# Nanobody substitutions against a thioesterase domain-containing protein

The target is a thioesterase domain-containing protein from Pseudomonadota.

Target sequence: MEFSVRIPFVELLGFELHKFESGEAEITFKPSDDHLNSFDVVHGGASMTLLDVVMAHAARSVEVDMGCVTIEMKTSFMRAAKGPLTAKGKLLHRTATMAFTEGSIFDAAGKLCAHATGTFKFVARLPVGAGSVQAFNRISTD

Starting nanobody, numbered sequentially along the chain: DVQLQESGGGLVQAGGSLRLSCAASGSISSFWSVGWWRQAPGKEREFVARIIGGELPKLADSVKGRFTISIDSAENTLALQMNRLKPEDTAVYYCFAQTLTEYWGQGTQVTVSS

A model of the two together, with the target as the first chain:
Amino acid sequence: MEFSVRIPFVELLGFELHKFESGEAEITFKPSDDHLNSFDVVHGGASMTLLDVVMAHAARSVEVDMGCVTIEMKTSFMRAAKGPLTAKGKLLHRTATMAFTEGSIFDAAGKLCAHATGTFKFVARLPVGAGSVQAFNRISTD
Amino acid sequence: DVQLQESGGGLVQAGGSLRLSCAASGSISSFWSVGWWRQAPGKEREFVARIIGGELPKLADSVKGRFTISIDSAENTLALQMNRLKPEDTAVYYCFAQTLTEYWGQGTQVTVSS
């Protein structure tokens, strides 16, 4: 399935959305050489982006007409990430304006590579097509 | 504490089939990732097959087309159907489950005679 909005950085990295419903999201990522660190494994920054996006989509799945912005996230890098990755996001709890989430990255063998918790704030999204920067440019992380 | 118990191992002739099952003390659906690994004598444990959440199963290249992994939610078991077995498939097979913690079964021996 496609992302409901155009996210240029997500397009740059090549994330593919597979689930976006009921407080859950699933994204796959096939790293290229440009996404690796000096040890030839996925850069921690790419992993953090994957977790941020998958958790934000888990939150947005219950408020599809809104965007959300990252307030904070904490990431543990537990295993070197190599090859195709699967990320899962889960909404743990929400209030009217806030979402509390969890995200996980698995390698091709199903081993946990990284885990995060994240807090997001729901924000109004403009009615223009996906990717409008003008009114969005300082608060959305989708 | 989570407990995983494998069953269905044994001795089989090359070309034969076996079905392994893994029972969990908790709900299989509560794990983030489940799968099967194997360890042949003198070798490191290697990946065989896994399922991540509601995603389609994935198998190691060496067993694609011969093995199938599945979950029976009603019976709360993880299964590995092994067809066209080869002597190279001889190993101890381990059930694997992942949350923040890795959980492993005790293993079941599969021996494929030539």
């Amino acid at each position: 399935m496609e992302f409901s909005v155009r996210i240029p950085f997500v397009e740059l990295l090549g994330f593919e959305l597979h689930k976006f419903e009921s407080g859950e999201a699933e994204i796959t990522f096939k790293p290229s050489d440009d996404h690796l660190n000096s040890f030839d494994v996925v850069h921690g920054g790419a992993s953090m982006t994957l977790l941020d996006v998958v958790m934000a989509h888990a939150a947005r799945s219950v408020e599809v007409d809104m965007g959300c912005v990252t307030i904070e996230m904490k990431t543990s890098f537990m295993r070197a990430a190599k090859g195709p990755l699967t990320a899962k996001g889960k909404l743990l709890h929400r209030t009217a304006t806030m979402a509390f989430t969890e995200g996980s990255i698995f390698d091709a063998a199903g081993k946990l590579c990284a885990h995060a918790t994240g807090t997001f704030k729901f924000v109004a999204r403009l009615p223009v097509g996906a990717g409008s920067v003008q009114a969005f440019n300082r608060i959305s992380t989708d | 504490d989570v407990q995983l118990q494998e069953s269905g191992g044994g001795l089989v002739q090359a070309g034969g089939s076996l079905r392994l099952s893994c029972a969990a003390s908790g709900s299989i659906s509560s794990f983030w990732s489940v799968g099967w690994w194997r360890q042949a004598p003198g070798k490191e444990r290697e990946f065989v097959a896994r399922i991540i959440g509601g995603e389609l199963p994935k198998l190691a290249d060496s067993v694609k087309g011969r093995f199938t992994i599945s979950i029976d939610s009603a019976e709360n078991t993880l299964a590995l159907q092994m067809n066209r077995l080869k002597p190279e498939d001889t190993a101890v097979y381990y059930c694997f489950a992942q949350t923040l913690t890795e959980y492993w079964g005790q293993g079941t021996q599969v021996t494929v005679s030539s």

All structures and changes in binding described here are computed predictions, not measurements.

## Round 1: R to T at position 50, L to I at position 100

The binder's R50, in CDR2, hydrogen-bonds to the backbone of target A108 and rests against A109 and G110. Its L100, in CDR3, touches target H115.

The modelled interface improves, and this pair becomes the template. T50 gives up the hydrogen bond but keeps A109 and G110, while I100 adds target M78. Binder S33 loses touch with target F106. A compact residue may suit the small alanine and glycine, though either substitution could be responsible.

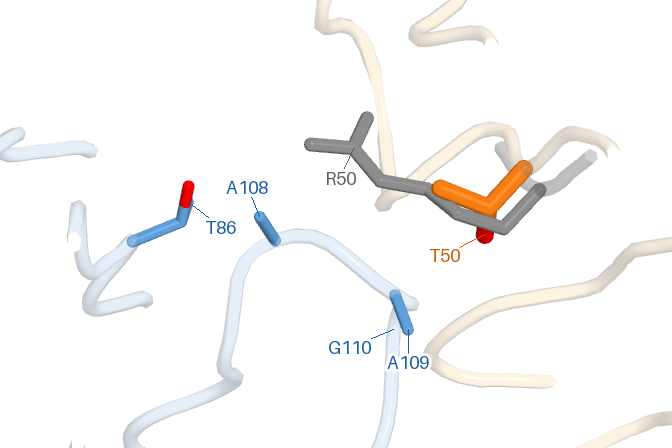
R to T at position 50 beside target A108, A109 and G110, with the old side chain gray, the new one orange and target residues blue. Throughout, dashed lines are the polar contacts of just the one model drawn; a bond that most other predictions lack is treated as absent in the text.

## Round 2: T to R at position 50, K to Y at position 58

Binder T50 lies against target A109 and G110, and K58, also in CDR2, hydrogen-bonds to target T86.

The variant underperforms badly in silico and is dropped. No reliable binding mode emerges. Since the starting design accommodates R50, suspicion falls on replacing the flexible, charged lysine with a ring, or on the combination.

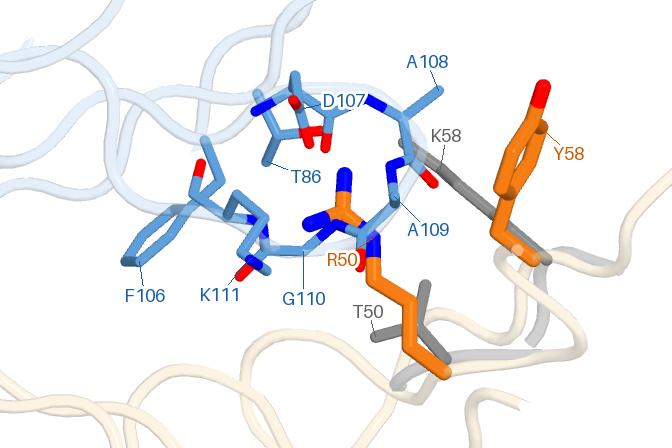
T to R at position 50 and K to Y at position 58, overlaid on the template's pose near target T86 and A108 to G110.

## Round 3: L to F at position 56, Q to L at position 98

Binder L56, in CDR2, has no consistent partner. Q98, in CDR3, touches target L112 and hydrogen-bonds to its backbone.

A much weaker binder is expected, so the template stays. The model cannot place the variant with confidence. Leucine's side chain cannot form glutamine's hydrogen bond, a plausible cause, although F56 may contribute.

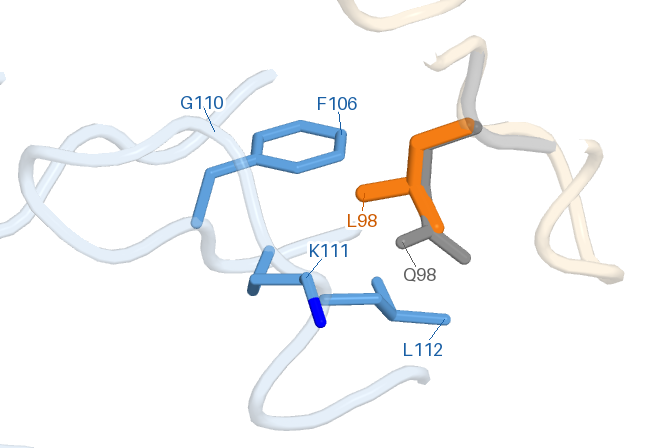
Q to L at position 98, overlaid on the template's pose near target F106 and L112.

## Round 4: T to R at position 50, K to A at position 58

Binder T50 again starts against target A109 and G110, with K58 bonded to target T86.

The modelled interface deteriorates sharply, leaving no dependable pose, and the pair is discarded. Alanine fails to rescue the design, so tyrosine's bulk alone is unlikely to explain round 2. Both variants remove lysine and restore arginine, and those effects remain entangled.

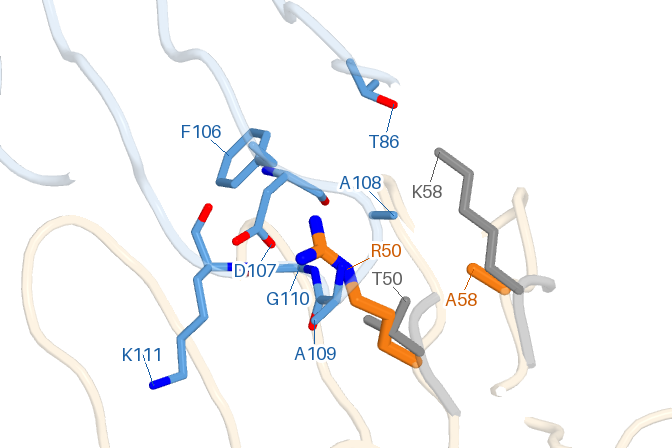
T to R at position 50 and K to A at position 58, overlaid on the template's pose near target T86 and A108 to G110.

## Round 5: Q to L at position 98

This time only binder Q98, the hydrogen-bond partner of the target's L112 backbone, changes.

It underperforms the template by a wide margin in silico, and Q98 stays. The docking is again uncertain, so this substitution is enough to account for round 3. A hydrophobic residue might seem a good neighbour for L112, but the polar bond to its backbone apparently matters more.

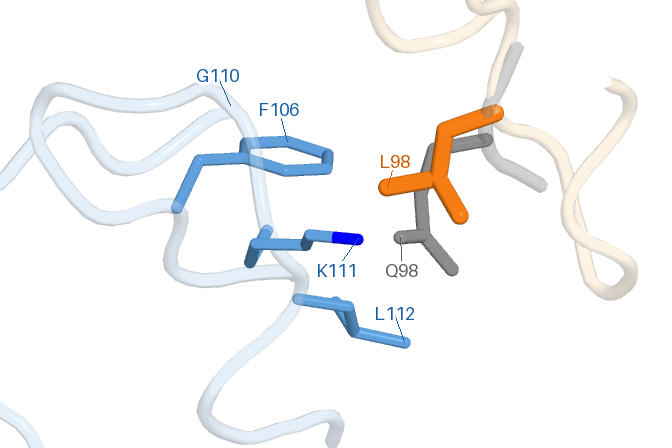
Q to L at position 98 beside target F106, G110, K111 and L112.

## Round 6: E to W at position 55

Binder E55, in CDR2, sits near target E26, pairing like charges.

The variant is expected to be a weaker binder and is not kept. Yet W55 removes the charge pairing, touches target H18 and E26, and hydrogen-bonds to E26. These contacts do not explain the loss, though the large ring may be awkward to fit.

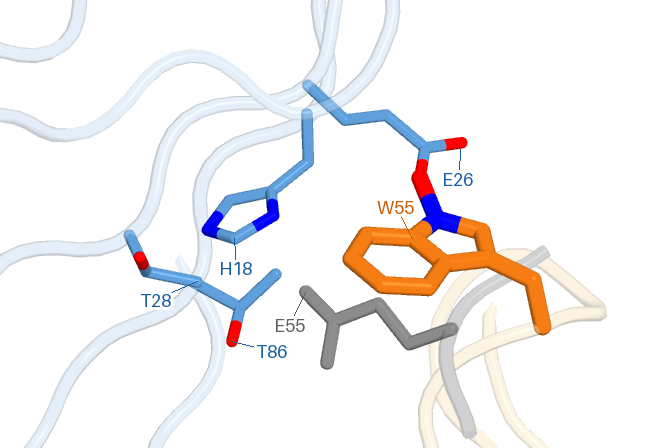
E to W at position 55 beside target H18, E26, T28 and T86.

## Round 7: G to I at position 54

Binder G54, in CDR2, makes no lasting contact with the target.

Isoleucine outperforms it in silico and joins the template. I54 leans on target K19, and its backbone hydrogen-bonds to target E26. Elsewhere, the backbone of binder W32 bonds to target K88, and binder Q98 reaches target F106. The branched side chain probably adds nonpolar contact while steadying the loop against the target's strands.

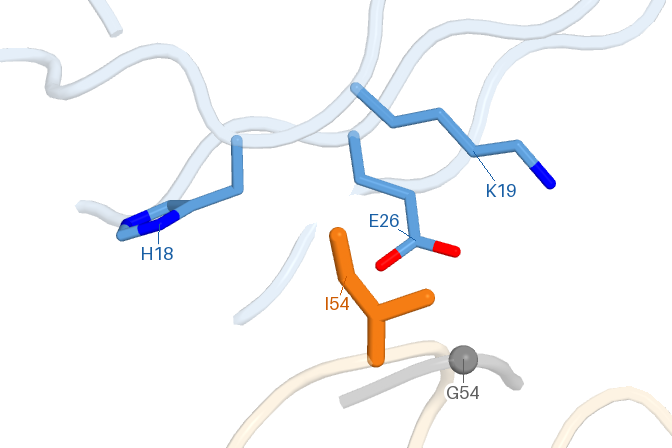
G to I at position 54 beside target H18, K19 and E26.

## Round 8: F to I at position 96, I to M at position 100

In CDR3, binder F96 lies against target K111, and I100 touches target H115.

The modelled interface deteriorates greatly, and neither substitution is carried forward. I96 still meets K111, and M100 touches both M78 and H115. However, binder W32 loses target S104, E55 its hydrogen bond to target T86, and Q98 its contact with target F106. Either change might shift how the nanobody sits.

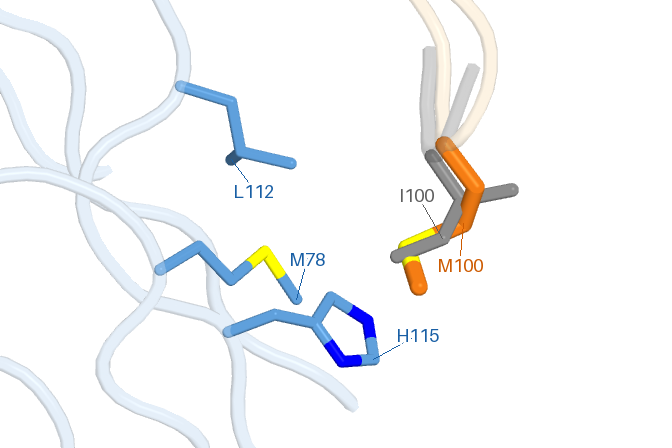
I to M at position 100 beside target M78, L112 and H115.

## Round 9: I to G at position 54, Q to D at position 98

Binder I54 touches target K19 and bonds through its backbone to E26. Binder Q98 contacts target F106 and L112, bonding to the latter's backbone.

This pair is expected to bind far more weakly and is set aside. No convincing complex forms in the model. Earlier templates dock with G54, which points to D98. Aspartate is shorter and charged, and lacks glutamine's hydrogen-bond donor.

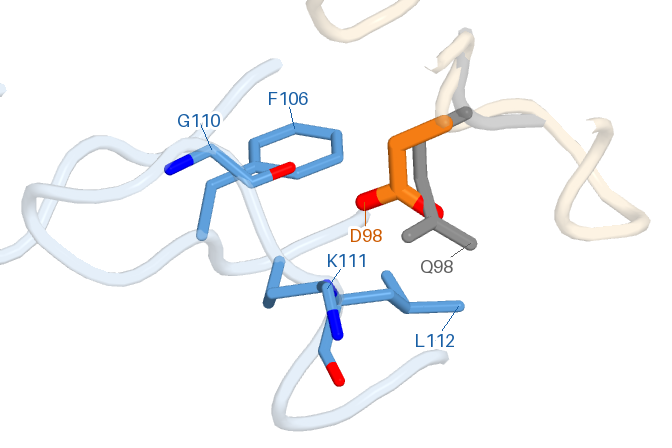
Q to D at position 98, overlaid on the template's pose near target F106 and L112.

## Round 10: E to S at position 55, I to L at position 100

In the current template, binder E55 touches target T28 and T86 and hydrogen-bonds to T86. Binder I100 meets target H115.

Together the substitutions outperform the template in silico and replace it. S55 touches target H18 and bonds to E26 through both backbone and side chain, while L100 keeps H115. The backbone of binder I52 also gains a bond to target K88. A small hydroxyl plausibly suits the acidic E26, though the pairing leaves the credit open.

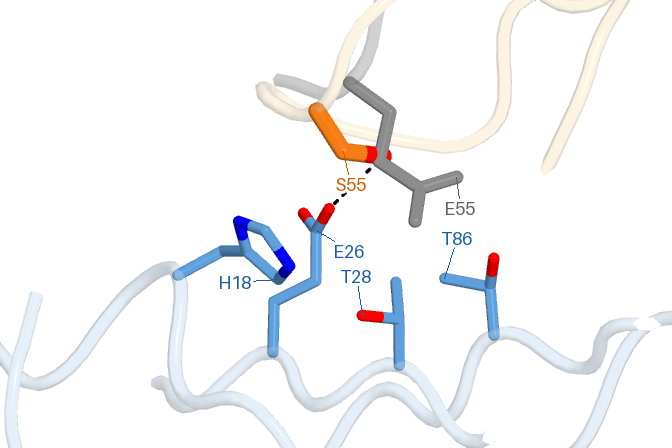
E to S at position 55 beside target H18, E26, T28 and T86.

## Round 11: I to L at position 52, L to F at position 100

Binder I52, in CDR2, nestles against target T86, F106 and G110, with its backbone bonded to K88. Binder L100 touches target H115.

The result is a steep deterioration of the modelled interface, and the template stands. L52 keeps its neighbours but loses the K88 bond, while F100 adds target M78. Binder W32 loses target S104, T50 loses target G110, and S55 loses its backbone bond to target E26. Either substitution could be disturbing the fit.

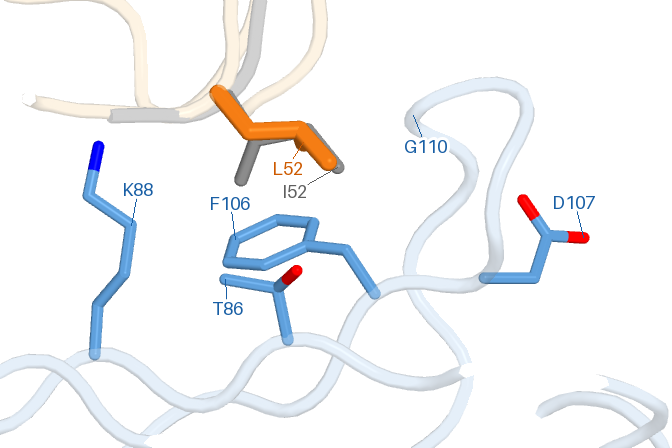
I to L at position 52 beside target T86, K88, F106 and G110.

## Round 12: S to E at position 55

Binder S55 touches target H18 and hydrogen-bonds to E26.

With glutamate back, a weaker binder is expected, so serine stays. E55 finds no stable partner, and binder I54 loses its contact with target H18. This isolates serine's advantage. With tryptophan also disfavoured, the site seems to prefer a small, neutral hydrogen-bond donor.

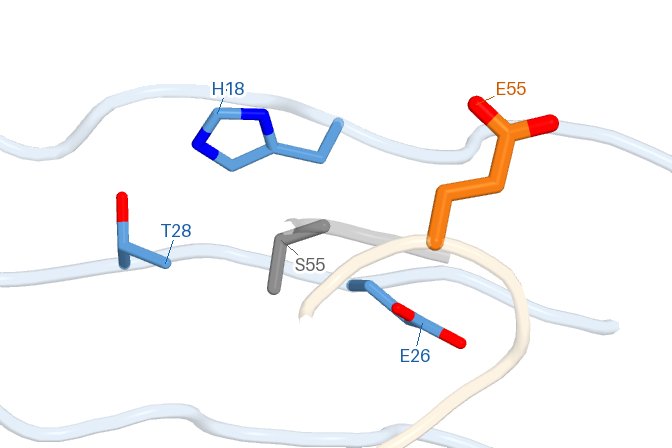
S to E at position 55 beside target H18, E26 and T28.

## Round 13: S to D at position 33

Binder S33, in CDR1, sits against target G110 and hydrogen-bonds to its backbone.

Aspartate heavily underperforms in silico and is rejected. The model gives no trustworthy placement. A likely reason is that a carboxylate cannot donate a hydrogen bond as serine can, and brings extra bulk and charge close to the target's backbone.

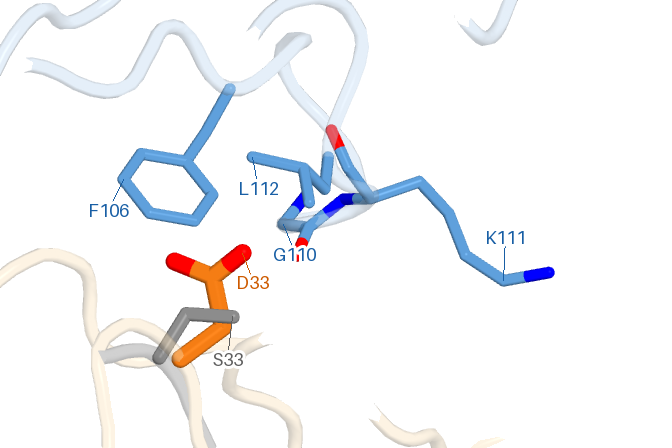
S to D at position 33, overlaid on the template's pose near target F106, G110 and K111.

## Round 14: I to L at position 52

Binder I52, which contacts target T86, F106 and G110 and bonds to K88, now changes alone.

The modelled interface deteriorates severely, and isoleucine remains. L52 holds the K88 bond but loses T86. As in round 11, binder W32 loses target S104 and S55 its backbone bond to target E26; binder I54 also leaves target H18. Moving the branch point by one carbon apparently unsettles the surrounding contacts.

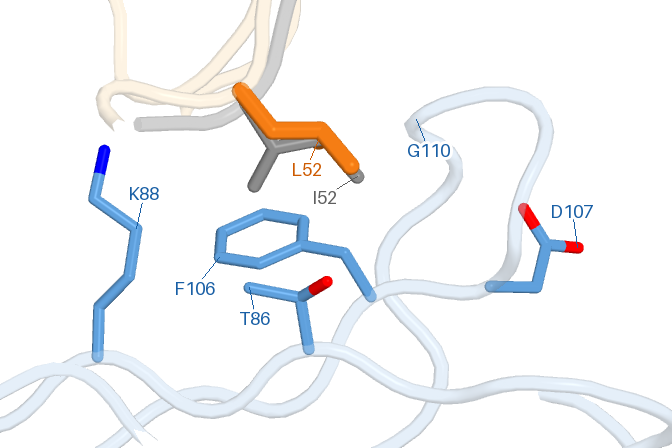
I to L at position 52 beside target T86, K88, F106, D107 and G110.

## Round 15: S to Q at position 33, I to T at position 54

Binder S33 bonds to the backbone of target G110. Binder I54 touches target H18 and K19, with its backbone bonded to E26.

Expected binding is far weaker, and both substitutions are dropped. The pose is unresolved. Glutamine may crowd G110, consistent with the aspartate result, while threonine offers less nonpolar surface than isoleucine. Their contributions cannot be separated.

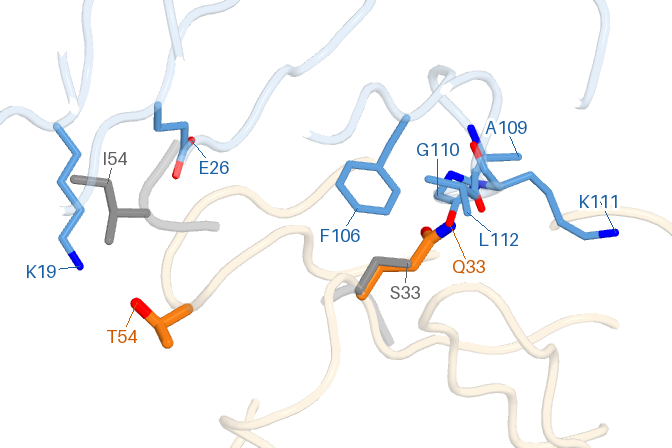
S to Q at position 33 and I to T at position 54, overlaid on the template's pose near target K19, E26 and G110.

## Round 16: L to G at position 56, L to I at position 100

Binder L56 has no regular contact with the target, and L100 touches target H115.

The modelled interface improves, and both substitutions are kept. G56 also has no steady partner, while I100 reaches target M78 as well as H115. The added contact may help, or glycine may let CDR2 turn more easily, but neither is tested alone.

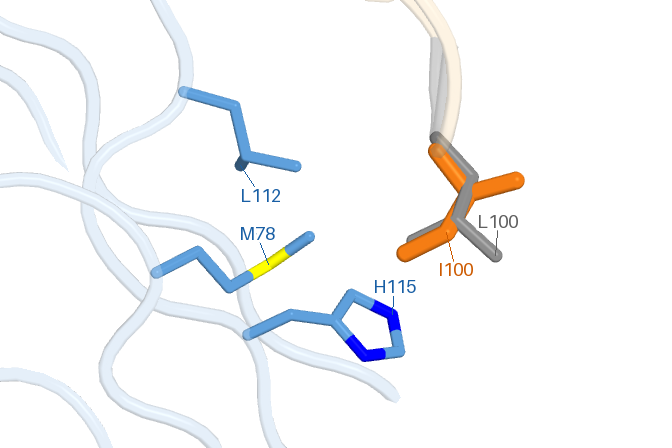
L to I at position 100 beside target M78, L112 and H115.

## The resulting design

The round 16 design is the best overall. It has a confidently modelled interface and is expected to be a much stronger binder than the start, from which it differs by T50, I54, S55, G56 and I100.

Final sequence: DVQLQESGGGLVQAGGSLRLSCAASGSISSFWSVGWWRQAPGKEREFVATIIGISGPKLADSVKGRFTISIDSAENTLALQMNRLKPEDTAVYYCFAQTITEYWGQGTQVTVSS

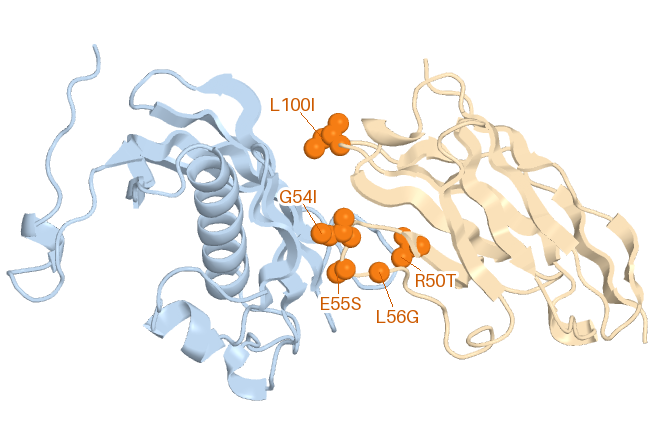
The whole final complex, with the target pale blue, the binder pale orange and side chains that differ from the start as orange spheres.

## What this target wants from a binder

Around the target's A108 to L112 loop, the predictions favor precisely sized side chains and hydrogen bonds to the backbone. That means serine at binder position 33, glutamine at 98 and β-branched isoleucine at 52, with compact T50 also fitting well. Along the strands bearing target H18, K19 and E26, they favor nonpolar isoleucine at binder position 54 and small, polar serine at 55. Position 100 accommodates isoleucine or leucine near target H115, and 56 needs no side chain.

Other contacts persist without being tested alone. Binder W32 spreads its ring across target E102, S104, F106, L112 and H115. Binder W37, F47, F96 and W104 supply aromatic surface around target A109 and K111, and binder K58 touches target A108. The binder's own E102 forms salt bridges with target R79 and K111.

The predictions argue against aspartate at binder position 33, leucine at 52, glutamate or tryptophan at 55, and leucine or aspartate at 98. Replacing K58 or F96, or introducing Q33, T54, M100 or F100, also warrants caution, although those substitutions fare poorly only in pairs and are never tried singly.